# Designing a nanobody against a YdhR family protein

Target, a YdhR family protein from Gammaproteobacteria: MMELHSEWVEIMHIQVVTFSSDISRDDYEAMVLEGAPVWAAVPSLIIKHFVYNFEEHKFGGIYLWEDEESMQEYCKSDLFKSVIEHPAFSDHKSQIFEVHELGRIMQENK

Starting nanobody, numbered sequentially along its chain: QVQLVETGGGLVQPGGSLRLSCTASGFTLRHKFVTWYRQAPGKQRELVAVIFVASGRTNYTDSVRGRFTISRDNTKNMVYLQMNSLKPEDTAVYYCNVGWRQSWGQGTQVTVSS

Structure prediction before any mutation:
Amino acid sequence: MMELHSEWVEIMHIQVVTFSSDISRDDYEAMVLEGAPVWAAVPSLIIKHFVYNFEEHKFGGIYLWEDEESMQEYCKSDLFKSVIEHPAFSDHKSQIFEVHELGRIMQENK
Amino acid sequence: QVQLVETGGGLVQPGGSLRLSCTASGFTLRHKFVTWYRQAPGKQRELVAVIFVASGRTNYTDSVRGRFTISRDNTKNMVYLQMNSLKPEDTAVYYCNVGWRQSWGQGTQVTVSS
């Protein structure tokens, strides 16, 4: 019996991108403020958290994607290239996780 | 309308100097970061230098560190790239960009040739 899956279940993906920097708090805030409207316009990006740990000199983004294809297109984009090649950052690392559909916890109140 | 315009390119001999300007109109650079990029024929666009305009902090790629200086003028809403000790490999179209914008101006051509 052939099961036609013209669509895969839309498996949400979490992308964790981190890098090192000696950037100051105010300069990182400038990057976040300039970035918010840009990343808000990225197709199929559900949410991006700009993240930081100034004590450990680690910064990054945590992305929740609607699907793998949209994430992969972002990873090929000039926008992502500008982040990972940015002169203010070094030592970038990326980790990708699939989000288990059965283990998601959703609040029922808005 | 917001715009960034690059000027100051030209033809120069190896070892020469040029100063590029990035002029913003329609918005202030005061609390932004500005990045110079360059693109040589047949190559990908690469980042060169960044200035965080409020703090004045700068970062450079290794290929230009010590030769290029990015700076700003508080009164003119401009950012500059002073390029000294120019080499043929610096030949490119230079672009300035603000923040994480994904749009580009015409750029300014720098040609370093004997």

All structures here are computed, so every effect on binding is a prediction rather than a measurement.

1. Is changing the binder's Lys32 to Arg in CDR1 and Ala54 to Lys in CDR2 predicted to harm or help the complex? Neither; the pair is roughly neutral. Arg32 rests against the target's Glu34 and forms a salt bridge with it, just as lysine does, so either positive side chain seems to serve. Position 54 makes no lasting contact before or after. The starting design remains the parent sequence, the best so far and the base for the next mutant.

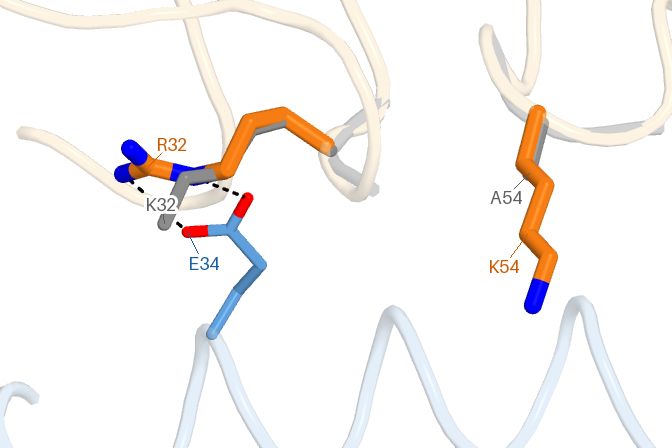
Lys32 to Arg and Ala54 to Lys with target Glu34, showing old side chains in gray, new ones in orange and the target's in blue. These views use one predicted model apiece and draw its polar contacts as dashes; some don't hold up in repeat predictions, and the text doesn't count them.

2. Does the mutant with Phe52 to Leu and Ser55 to Asn, both in CDR2, improve predicted binding? No, it is a large regression. In the parent sequence, Phe52 lies against the target's Ile23, Asp27, Met31 and Ala88, while Ser55 hydrogen-bonds to Asp27. The mutant cannot be placed reliably on the target. Leucine may cover this partly nonpolar patch less well than a ring, though either mutation could be responsible.

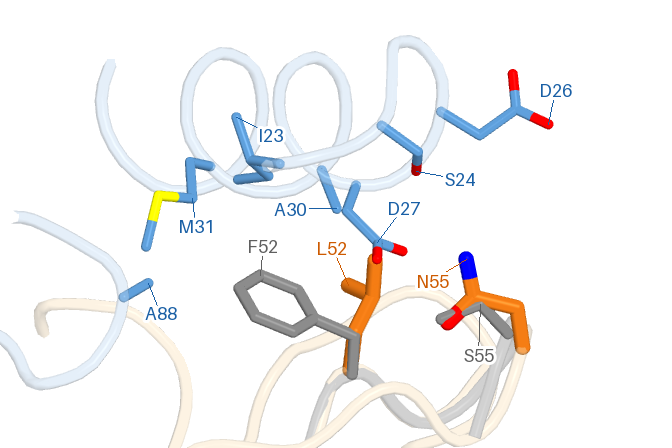
Phe52 to Leu and Ser55 to Asn, overlaid on the parent's pose near target Ile23, Asp27, Met31 and Ala88.

3. With Leu29 to Phe, Lys32 to Arg, Ala54 to Lys and Ser55 to Thr, is the nanobody expected to bind more tightly than the parent sequence? Yes, more tightly. Lys54 now forms a salt bridge with target Asp26. Thr55 keeps the hydrogen bond to target Asp27 and, with its extra methyl group, also presses against that residue. Arg32 preserves lysine's contacts, and CDR1 position 29 has no steady contact either way. Since the mutations at 32 and 54 are neutral as a pair, the gain appears to need Phe29, Thr55 or both. All four carry forward.

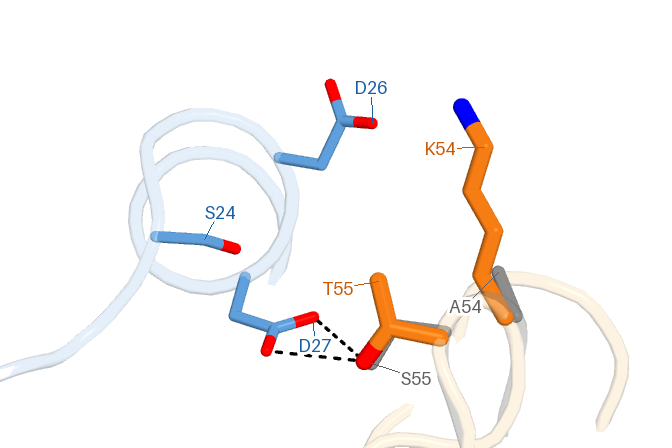
Ser55 to Thr and Ala54 to Lys beside target Ser24, Asp26 and Asp27.

4. True or false: Arg57 to Lys in CDR2, with Gln102 to Gly in CDR3, is predicted to favor binding. False; it is expected to disfavor binding strongly. Arg57 only grazes the target's Asp22, Ser24 and Asp27, whereas Lys57 makes a salt bridge with Asp22. Glycine, however, gives up Gln102's contact with target Leu79 and may loosen CDR3. The new salt bridge does not rescue the pair.

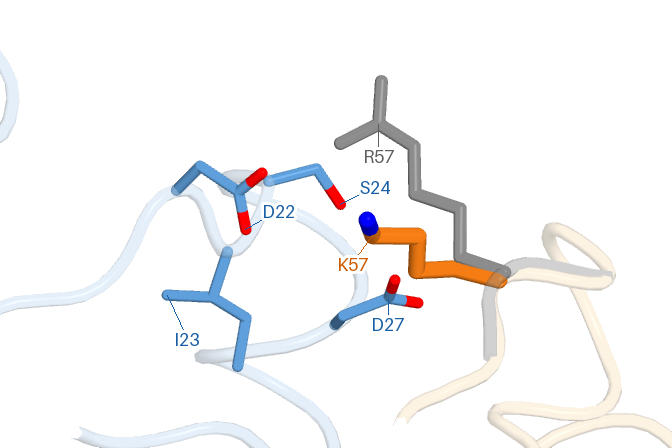
Arg57 to Lys near target Asp22, Ile23, Ser24 and Asp27.

5. In the model, are Phe33 to Trp in CDR1 and Trp100 to Tyr in CDR3 harmful or helpful? Very harmful. The parent's Trp100 nestles among the target's Met31, Glu34, Gly35, Val38, Trp39, Ser82, Val83 and His86, and hydrogen-bonds to the Met31 backbone. Phe33 covers target Ala30, Met31, Glu34 and His86. No dependable arrangement emerges for the mutant. Both replacements are aromatic, which suggests that ring size and shape matter at one or both positions.

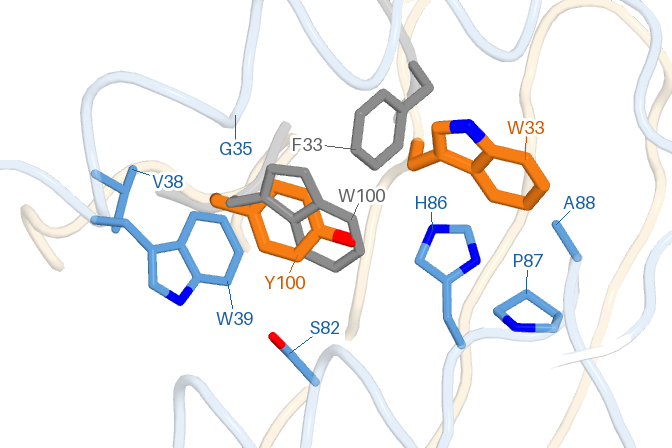
Trp100 to Tyr and Phe33 to Trp with target Val38, Trp39, Ser82 and His86.

6. Do Thr55 to Ser and Arg57 to Lys improve computed binding? No, they are a regression. Ser55 retains the hydrogen bond to target Asp27 but loses threonine's close fit against it, and Lys57 again pairs with target Asp22. Both mutants with Lys57 fall behind, so the cost may come from lysine itself, the missing methyl group or both.

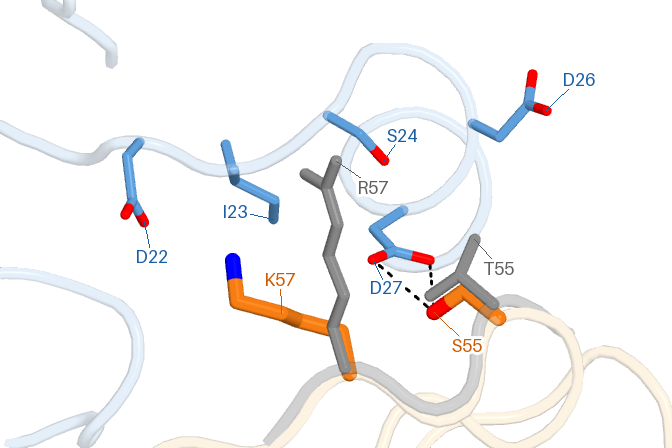
Arg57 to Lys and Thr55 to Ser near target Asp22, Asp26 and Asp27.

7. Is a mutant with Phe33 to Trp, Val50 to Trp, Lys54 to Met and Trp100 to Thr predicted to bind more tightly than the parent sequence? No, far less tightly. Its position on the target is uncertain, so any explanation rests on the parent. Threonine is probably too small to fill Trp100's place, and methionine cannot keep the salt bridge to target Asp26. A bulky tryptophan may also crowd target His86, which Val50 of CDR2 touches.

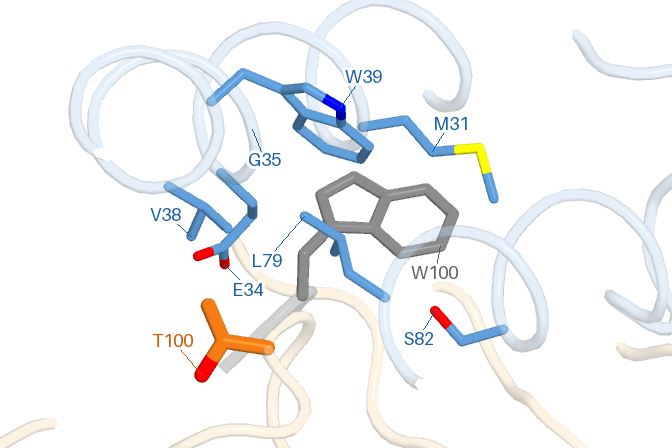
Trp100 to Thr, overlaid on the parent's pose among target Met31, Val38, Trp39 and Leu79.

8. True or false: Arg32 to Asn, with Asn59 to Phe in CDR2, would favor modeled binding. False; predicted binding is about unchanged. Asn32 stays against target Glu34 without the salt bridge, and Phe59 meets the same target loop residues as asparagine, Pro87 and Ala88. Elsewhere, the binder's Val50 gains target Pro87 and Phe52 gains His86, while Phe33 loses Ala30 and Glu34. Gains and losses may cancel, and the parent sequence stays.

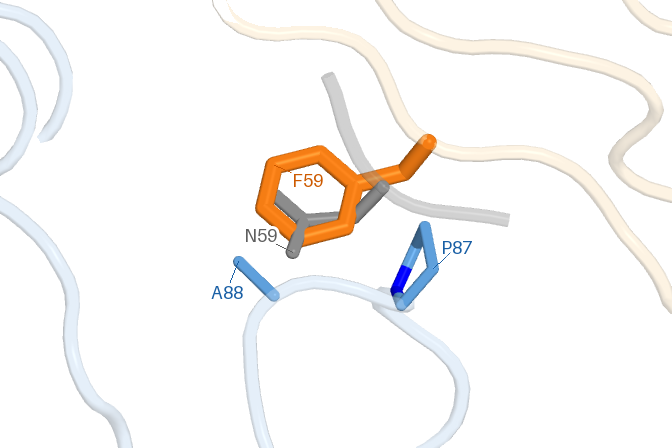
Asn59 to Phe beside target Pro87 and Ala88.

9. Are Phe33 to His and Asn59 to Gln expected to harm or help the complex? They harm it greatly, and the model finds no convincing placement. Histidine is smaller and more polar than phenylalanine, and may be a poorer partner for the target's nonpolar Ala30 and Met31. The longer glutamine could also disturb the fit at target Pro87 and Ala88.

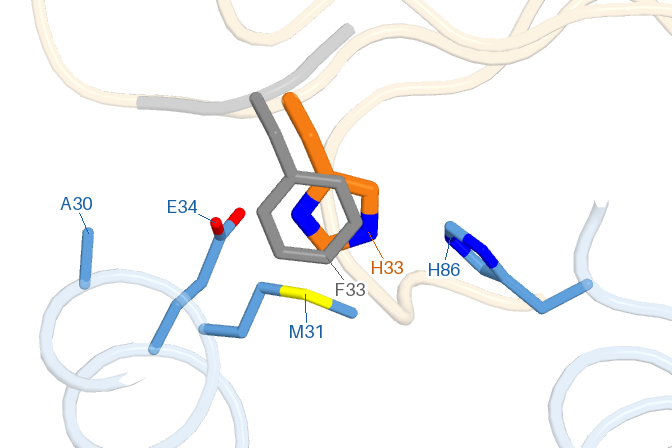
Phe33 to His with target Ala30, Met31, Glu34 and His86.

10. Does combining Phe33 to Val with Phe52 to His represent a predicted improvement? No, a severe regression. In the parent sequence, both phenylalanines touch Met31 on a target helix. Shrinking one and making the other polar plausibly breaks up this shared hydrophobic cover, although the mutant's structure is too uncertain to show it.

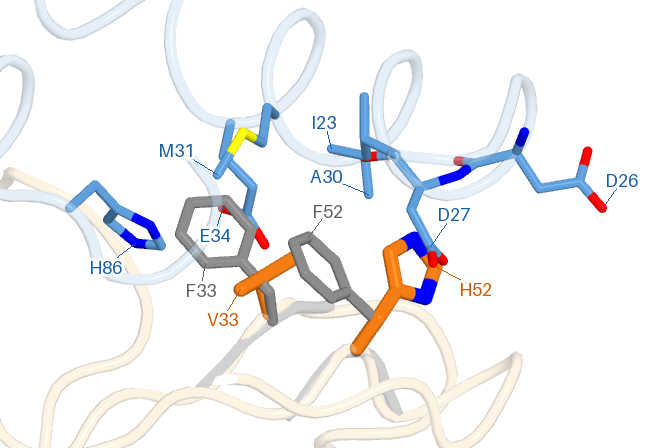
Phe52 to His and Phe33 to Val, superimposed on the parent's pose near target Asp27, Ala30, Met31 and Glu34.

11. Do Arg30 to Thr and Val34 to Asn, both in the binder's CDR1, give tighter predicted binding? Yes, tighter. Neither old residue holds a steady contact; Thr30 only brushes target Glu34, and Asn34 stays off the interface. Their neighbors change more: binder His31 now reaches target Glu34, and Arg32 extends over target Ala30 and Leu33. The loop may settle more favorably along the helix, even as Phe52 loses target Ile23 and framework Leu47 loses target Ser82 and Glu85. Both mutations enter the parent sequence.

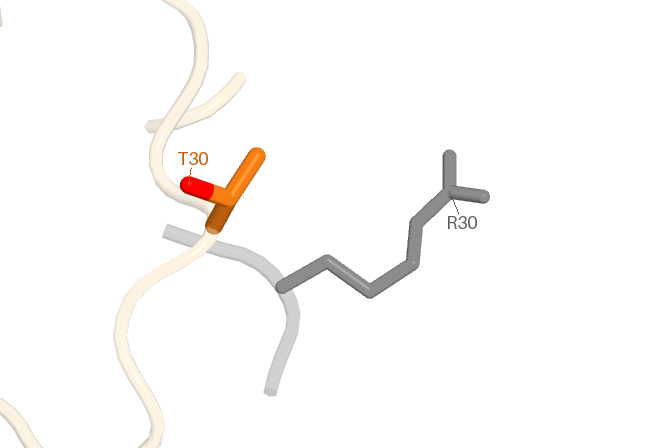
Arg30 to Thr, with the old binder laid onto the new pose and no target residue near enough to draw.

12. True or false: Phe33 to Met, Val50 to Pro, Phe52 to Asn and Thr55 to Ile together favor computed binding. False; they strongly disfavor it, leaving no trustworthy model of the complex. The mutant lacks both rings that cover target Ala30 and Met31 between them, as well as the hydroxyl that bonds to target Asp27. Proline may also distort the backbone at 50. These possible costs cannot be separated.

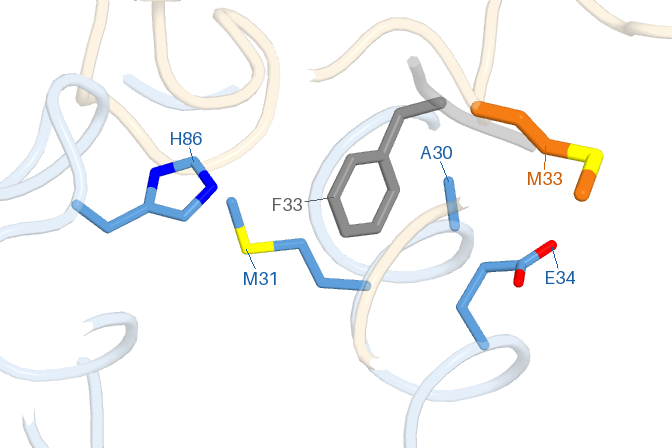
Phe33 to Met, overlaid on the parent's pose with target Ala30, Met31, Glu34 and His86.

13. Are Arg57 to Asn and Asn59 to His harmful or helpful to the predicted complex? Helpful. Where the long Arg57 merely skims target Asp22 and Asp27, the shorter Asn57 makes a hydrogen bond to Asp27. His59 keeps the contact with target Pro87 and Ala88, perhaps offering them a broader face. The binder's framework Arg45 also gains a salt bridge to target Asp78, and Phe52 reaches target Ala30. Neither mutation can be credited alone, and both carry forward.

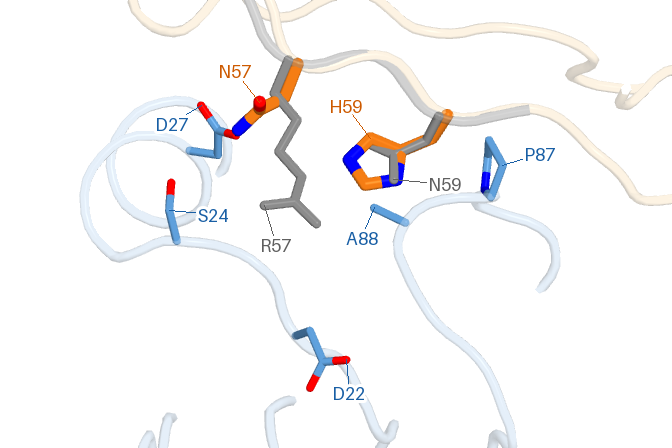
Asn59 to His and Arg57 to Asn near target Asp22, Asp27, Pro87 and Ala88.

14. Does the mutant with Arg32 to Asn and His59 to Asn improve modeled binding? No, it is a regression. Asn32 replaces the salt bridge to target Glu34 with a hydrogen bond and no longer reaches Leu33, while binder His31 stops resting against Glu34. Asn59 still touches target Pro87 and Ala88. Asn32 is tolerated in mutant 8, so arginine may matter more now that it covers more of the helix, or the cost may lie in losing the ring at 59.

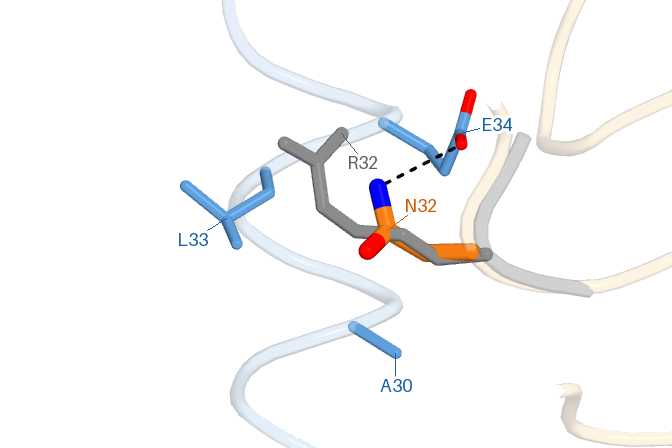
Arg32 to Asn beside target Ala30, Leu33 and Glu34.

15. With Arg32 to Tyr, Val50 to Phe, Phe52 to Arg and Gln102 to Trp, is binding predicted to be tighter than in the parent sequence? No, much weaker. The mutant has no well-defined binding position. Tyrosine cannot form the salt bridge to target Glu34, and Arg52 would bring a charge toward target Ala30 and Met31. The larger rings at 50 and 102 might crowd target His86 and Leu79, respectively.

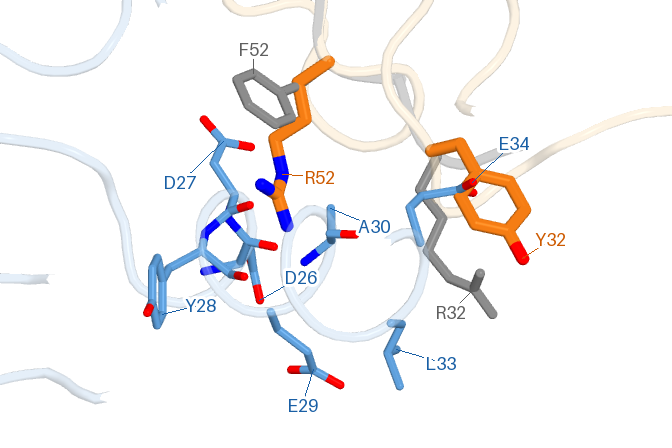
Arg32 to Tyr and Phe52 to Arg, superimposed on the parent's pose along target Asp27, Ala30, Leu33 and Glu34.

16. True or false: Lys54 to Tyr with Trp100 to Tyr is expected to favor binding. False; predicted binding is much worse. Tyr54 loses the salt bridge to target Asp26 and hardly reaches it. Tyr100 occupies tryptophan's site but loses the hydrogen bond to the target's Met31 backbone and the contacts with Ser82, Val83 and His86. Framework Tyr37 also loses its hydrogen bond to target Ser82. Tyrosine seems unable to span the site, though the lost charge at 54 may contribute.

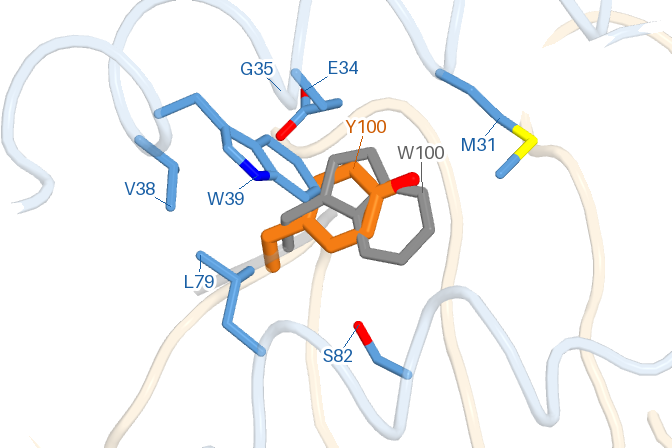
Trp100 to Tyr among target Met31, Val38, Trp39, Leu79 and Ser82.

17. Are the binder mutations His31 to Asp, Asn34 to Val, Lys54 to Gly and His59 to Asn predicted to be harmful or helpful? Harmful. Asp31 loses histidine's hydrogen bond to target Glu34 and may be repelled by that acidic helix. Gly54 gives up the salt bridge to target Asp26, while Asn59 keeps target Pro87 and Ala88. Arg32 also withdraws from target Ala30 and Leu33, suggesting that the CDR1 fit gained in mutant 11 is undone.

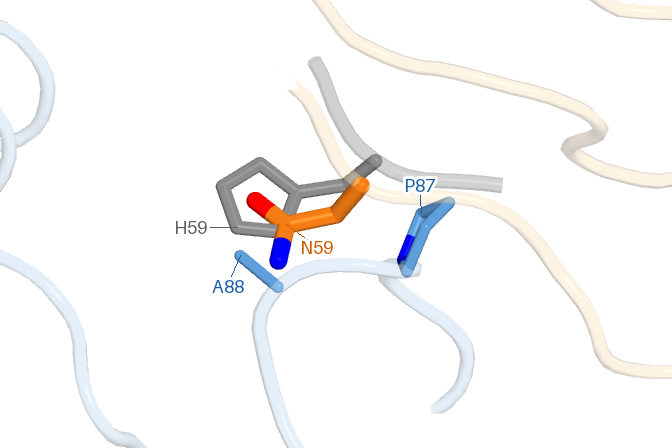
His59 to Asn beside target Pro87 and Ala88.

18. Do Val50 to Ser, Thr55 to Glu, Gly99 to Asn and Trp100 to Tyr improve predicted binding? No, they are a large regression, with no reliable structure for the complex. Glu55 would set a negative charge beside target Asp27, and Ser50 offers less nonpolar surface to target His86 and Pro87. In CDR3, Gly99 lies just within reach of target Glu34 and may have little room for a side chain. Tyr100 probably adds to the damage.

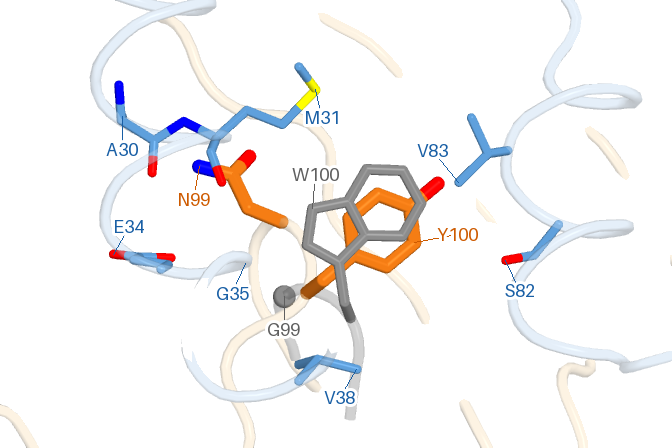
Trp100 to Tyr and Gly99 to Asn near target Met31, Glu34, Val38 and Ser82.

The best design overall is mutant 13, which has a confidently modeled interface and is predicted to bind far better than the start. It carries Leu29 to Phe, Arg30 to Thr, Lys32 to Arg, Val34 to Asn, Ala54 to Lys, Ser55 to Thr, Arg57 to Asn and Asn59 to His.

Final nanobody: QVQLVETGGGLVQPGGSLRLSCTASGFTFTHRFNTWYRQAPGKQRELVAVIFVKTGNTHYTDSVRGRFTISRDNTKNMVYLQMNSLKPEDTAVYYCNVGWRQSWGQGTQVTVSS

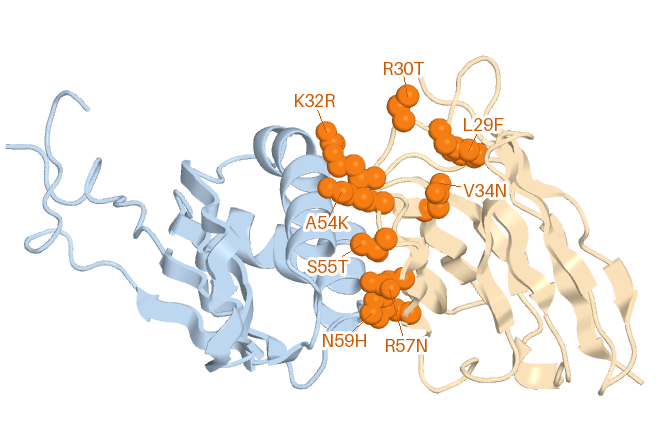
The whole final complex, with the target in pale blue, the binder in pale orange and side chains that differ from the start as orange spheres.

Against this target, the predictions favor an aromatic core of binder Trp100, Phe33 and Phe52 around target Met31, with tryptophan supplying both breadth and a hydrogen bond to the backbone. Every mutant that alters this core fares far worse, although each carries more than one mutation.

Around the core, they favor positive charges and hydrogen-bond donors facing the target's acidic helix: His31 and Arg32 at Glu34, Lys54 at Asp26, and Thr55 and Asn57 at Asp27. Compact Val50 and the His59 ring suit the target loop from His86 to Ala88, and Gln102 covers target Leu79. Binder Thr30 and Asn34, as a pair, appear to help indirectly by shaping CDR1.

The predictions argue against resizing the core rings or making them polar, placing acidic side chains near the target's own, and stripping contacting residues down to glycine. They also caution against judging a mutation by one new contact, since Lys57 gains a salt bridge in mutants that fare worse overall.